Mutations in a minibinder directed at a bacterial elongation factor domain

A phenylalanine stands out from one loop of the target, a bacterial protein containing a translation elongation factor EFTu/EF1A C-terminal domain. A histidine and tyrosines lie near it, and short strands complete the site, which faces a helical minibinder of 68 residues. All structures and changes in binding described here are predictions, not measurements.

The target sequence is: MMKPNEPPWERKPSSIPAIEVRVWMKGTDYGGRNYPFSARYCPHLVAKGKETMWGIRVLAVTRSPHKEEVFPGDEAELVCELMYYHKGFEYEDLKRGSTFEIREGSRVIGTGVVLSDFEW

The starting binder is: SVVEEIYELFKKSKKLSKEEKLKKIREFYERVEKEGELTEEVASLIMLFLELKGIYDPELHFKIHQYI

Initially, binder Y7 and F10 in helix 1 rest against that phenylalanine, target F89. Helix 3 runs across target M53, Y84, H86 and F89, while the binder's C-terminal end covers Y84. Each round mutates the running best, and a mutation is carried forward only if the variant is predicted to bind better.

Round 1 makes F10→V, and computed binding goes down. The binder's phenylalanine lies against target F89, which the shorter valine probably struggles to reach. The variant cannot be placed on the target with confidence, so this remains an inference.

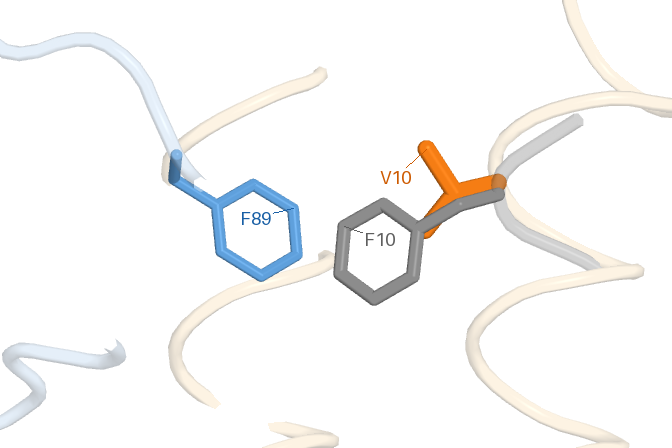
F10→V beside target F89, overlaid on the earlier pose, with the old side chain gray, the new one orange and target residues blue. These views use one predicted model apiece and draw its polar contacts as dashes; the discussion ignores those that don't recur across predictions.

With L45→T in round 2, computed binding also falls. This helix 3 leucine packs against target H86. Threonine is shorter and, being branched at its β-carbon, less suited to a helix; either could matter, but no reliable pose emerges.

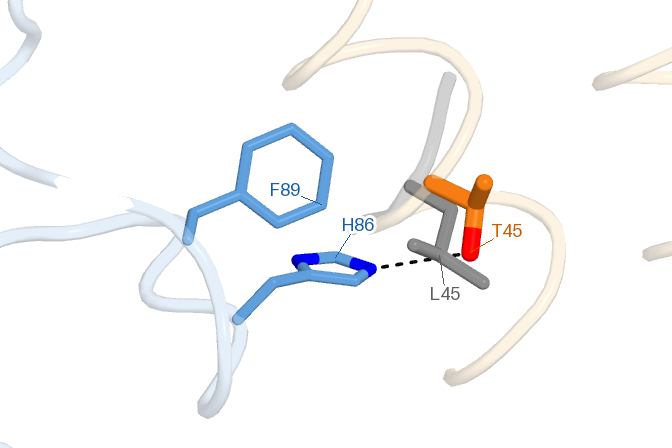
L45→T with target H86 and F89.

Round 3 introduces E51→K, which lowers computed binding. The binder's glutamate in helix 3 touches target M53, W54 and Y84, and hydrogen bonds to the backbones of M53 and G55. Lysine's placement is uncertain, but it could not accept a side-chain hydrogen bond as a carboxylate does.

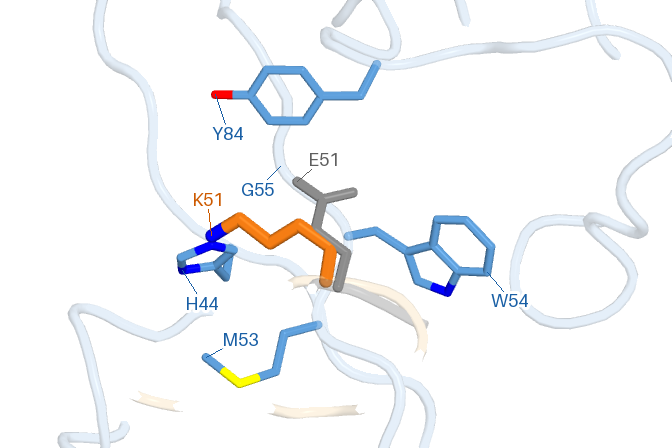
E51→K overlaid on the earlier pose, with target H44, M53, W54, G55 and Y84.

The pair M47→I/H65→L in round 4 sends computed binding down. Both original residues pack on target Y84, and H65, in helix 4, also hydrogen bonds to it and touches M83. Leucine cannot supply that bond, but with paired mutations and an uncertain pose, neither can be singled out.

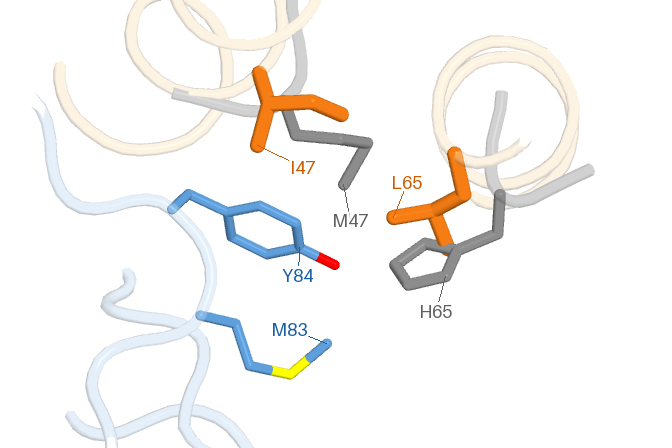
M47→I/H65→L with target M83 and Y84.

In round 5, K18→H reduces computed binding. The helix 2 lysine forms a salt bridge with the target's own E51. Histidine, shorter and mostly uncharged, presumably cannot maintain it, although the modelled complex is too doubtful to tell.

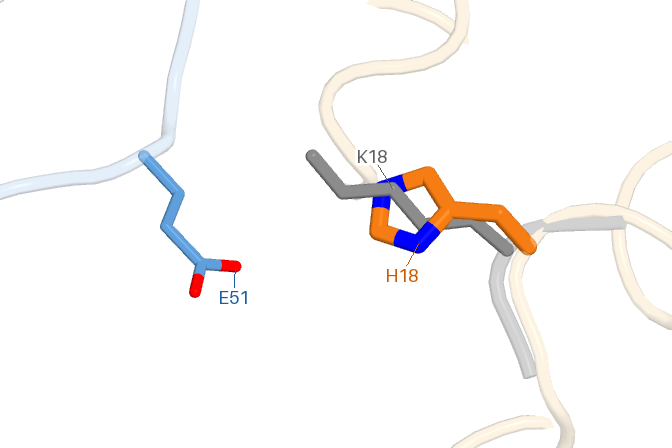
K18→H with target E51.

Round 6 tries L48→V, and computed binding drops. The leucine sits in helix 3 against target H86 and F89. No dependable pose results, and the old contacts do not establish whether valine's size or its branching is responsible.

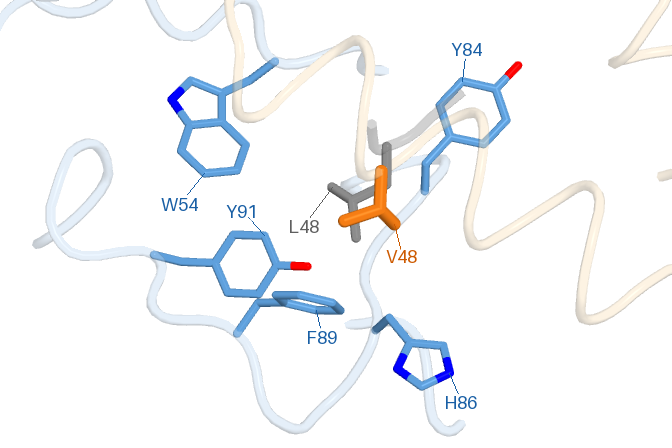
L48→V among target W54, Y84, H86, F89 and Y91.

For L52→A in round 7, computed binding goes down. This helix 3 leucine packs on target W54 and F89, and its backbone hydrogen bonds to T52. Alanine retains the backbone groups, so lost nonpolar contact is the likelier cause, though the pose is unresolved.

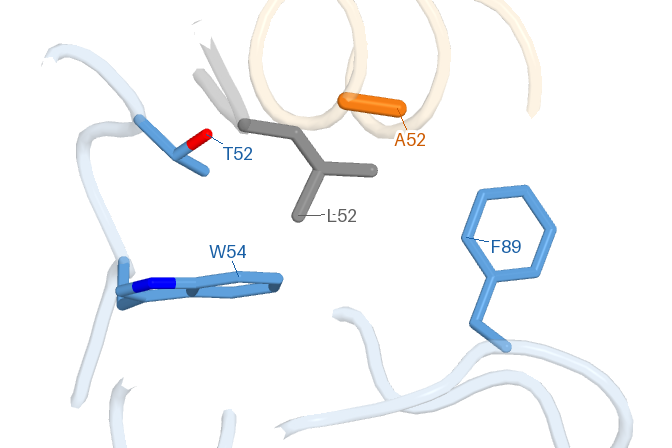
L52→A with target T52, W54 and F89.

E41→P, in round 8, brings a decline in computed binding. The binder's glutamate only grazes target H86, so its contacts explain little. Proline may disturb the beginning of helix 3, but there is no trustworthy pose to check this against.

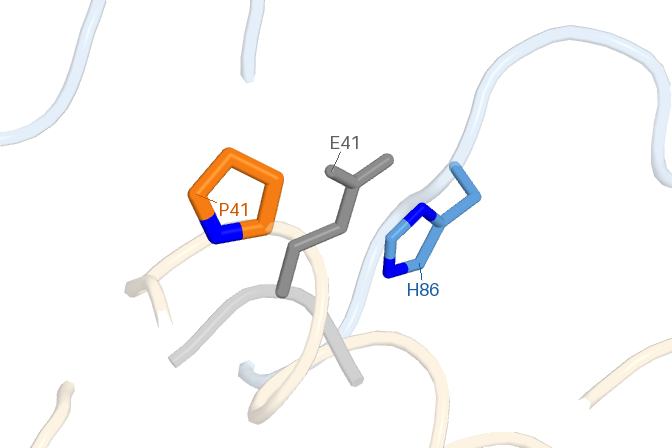
E41→P near target H86.

Round 9 makes E51→D, and computed binding goes up. The binder's aspartate keeps the hydrogen bonds to the backbones of target M53 and G55, gives up packing on W54 and Y84, and gains a hydrogen bond to H44. Elsewhere, binder L48 reaches target Y84 and binder Y56 leaves M53. Given the result with lysine, this position appears to suit an acid, with the shorter one better placed for H44. The variant becomes the running best.

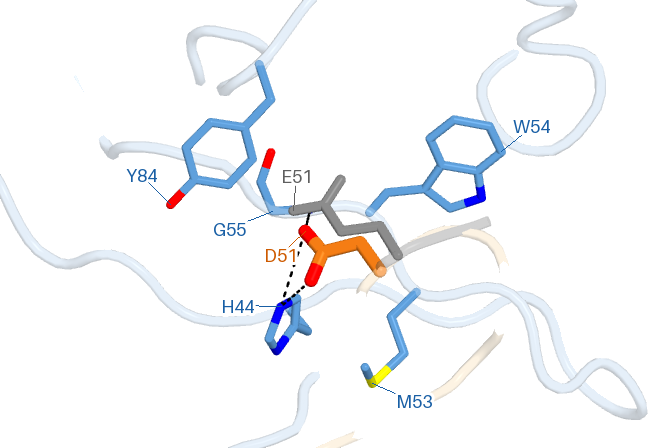
E51→D with target H44, M53, W54, G55 and Y84.

With Y7→K in round 10, computed binding falls sharply. The helix 1 tyrosine lays its ring against target F89, and a flexible, charged chain is probably a poor substitute. The variant has no convincing pose.

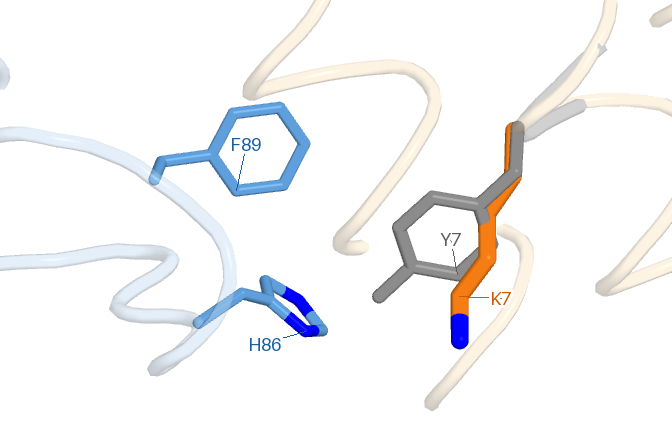
Y7→K overlaid on the earlier pose, with target H86 and F89.

Round 11 combines L45→K/I68→F, leaving computed binding essentially unchanged. Lysine only brushes target H86, while the terminal phenylalanine packs on Y84 as isoleucine did. Binder D51 picks up target Y84 and binder Y56 meets H44, but binder Y7 and F10 lose F89, and L48 loses Y84. These shifts may cancel, and the running best stays as it is.

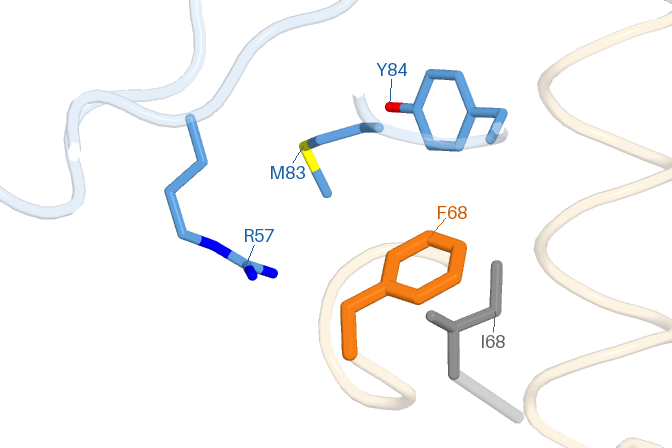
I68→F with target R57, M83 and Y84.

In round 12, I55→F takes computed binding down. The isoleucine, in the loop after helix 3, hardly meets target M53, and the variant's position is uncertain. The contacts offer no explanation.

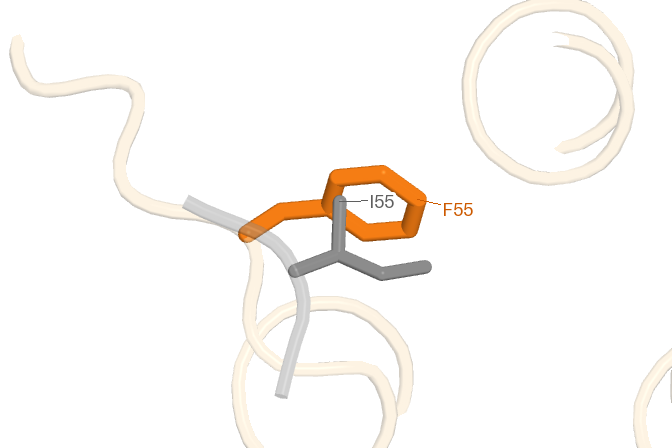
I55→F, with no target residue close enough to be drawn.

Round 13 pairs L48→G/I68→M, and computed binding rises greatly. Leucine packed on target Y84, H86 and F89, whereas glycine only skims Y84 and F89; methionine preserves the terminal contact with Y84. Binder Y7 now reaches target G88, F10 reaches E90, and S44 gains a backbone hydrogen bond to H86. In exchange, binder L52 loses its bond to target T52 and its contact with W54, and H65 loses its bond to Y84. Removing the side chain at 48 may let the target's loop settle closer, in a way that valine would still obstruct. Neither mutation is tested alone, however, and both pass into the running best.

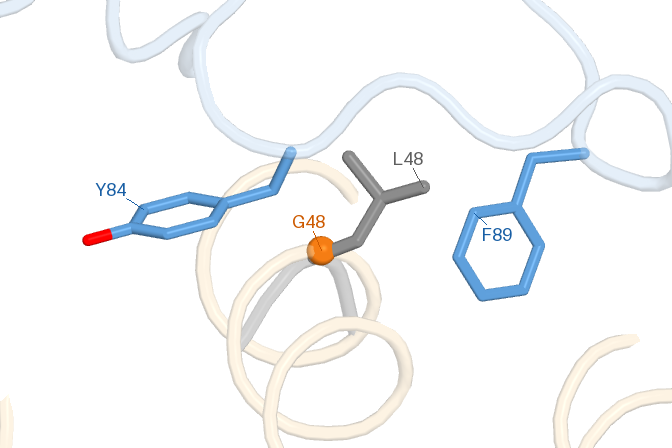
L48→G with target Y84 and F89, the old binder overlaid on the new pose.

S44→V/L50→M follows in round 14, with a steep fall in computed binding. Both sit in helix 3, where S44 hydrogen bonds to target H86 and L50 scarcely contacts M53. Losing the serine hydroxyl is a plausible cause, but the mutations are not separated and the pose is unreliable.

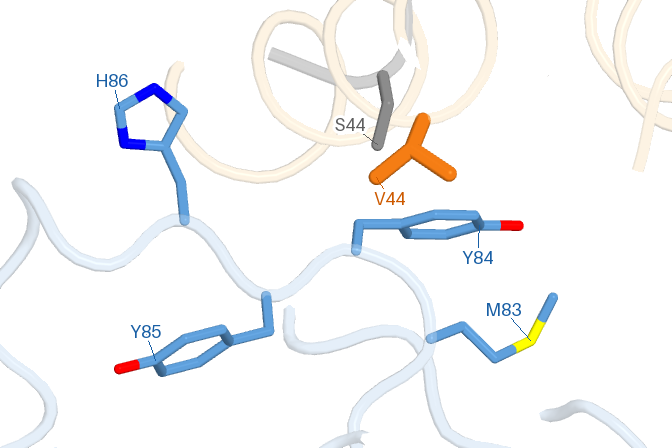
S44→V with target M83, Y84, Y85 and H86.

Round 15 makes Y7→N, and computed binding goes far down. Tyrosine packed on target G88 and F89, which asparagine barely reaches. Binder L52 recovers its backbone bond to target T52, evidently without compensating. As with lysine, the loss suggests that this loop needs a broad ring against it.

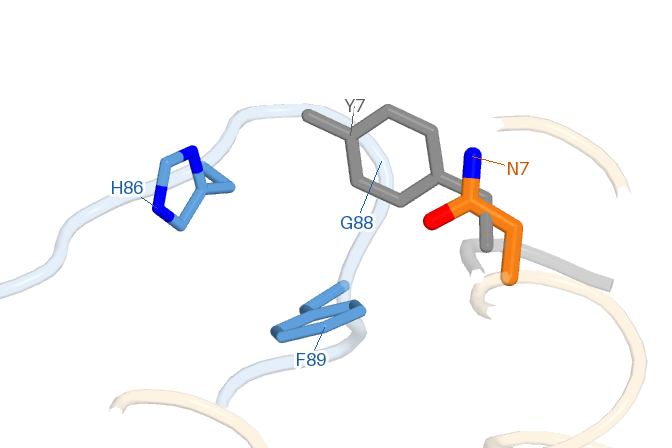
Y7→N with target H86, G88 and F89.

Under Y7→H/L52→Y in round 16, computed binding drops heavily. Histidine offers target G88 and F89 a smaller, more polar ring, while the new tyrosine may crowd the space where leucine packs on F89 and Y91. The other results at position 7 make histidine a suspect, but without a credible pose or separate tests the cause stays open.

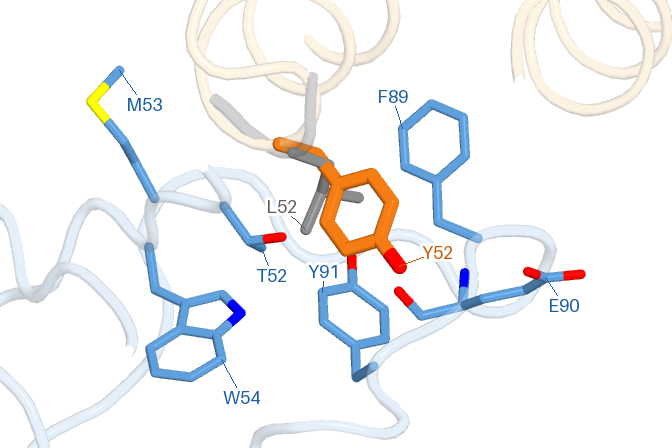
L52→Y overlaid on the earlier pose, with target T52, M53, W54, F89, E90 and Y91.

Round 17 introduces Y56→L, and computed binding goes up. By this point the tyrosine, in the loop after helix 3, makes only glancing contact with target G105. Leucine packs on M53, G105 and S106, suggesting that a compact nonpolar group fits this patch better. Binder L52 regains its backbone bond to target T52, while S44 and L45 lose backbone bonds to H86, and D51 loses its bond to G55. The mutation is kept.

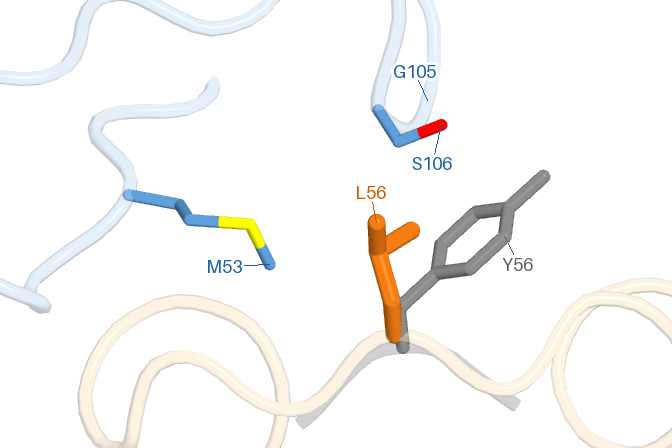
Y56→L with target M53, G105 and S106.

This variant is the best overall. It carries L48→G/E51→D/Y56→L/I68→M, has a confidently modelled interface, and is predicted to bind far better than the starting design.

Its sequence is: SVVEEIYELFKKSKKLSKEEKLKKIREFYERVEKEGELTEEVASLIMGFLDLKGILDPELHFKIHQYM

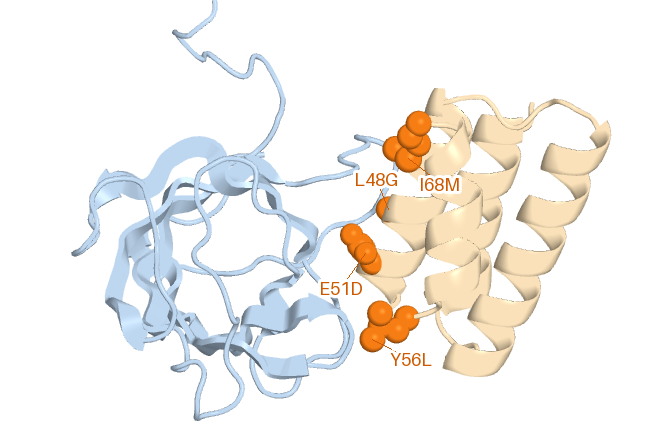
The final complex, with the target pale blue, the binder pale orange and the side chains that differ from the start as orange spheres.

The predictions favor a binder that surrounds target F89 with aromatic rings at binder positions 7 and 10 and leucines at 45 and 52. They favor serine at 44 to hydrogen bond with target H86, and methionines at 47 and 68 against Y84, with glycine at 48 supported only in combination with M68. Across the site, they favor aspartate at 51 for target H44, leucine at 56 for M53, G105 and S106, and lysine at 18 for the salt bridge to target E51.

They disfavor replacing the ring at 7 with a smaller or charged side chain, shortening 10 or 52, reversing the charge at 51, and weakening it at 18. Threonine at 45, valine at 48, proline at 41 and phenylalanine at 55 also lower computed binding, for less certain reasons.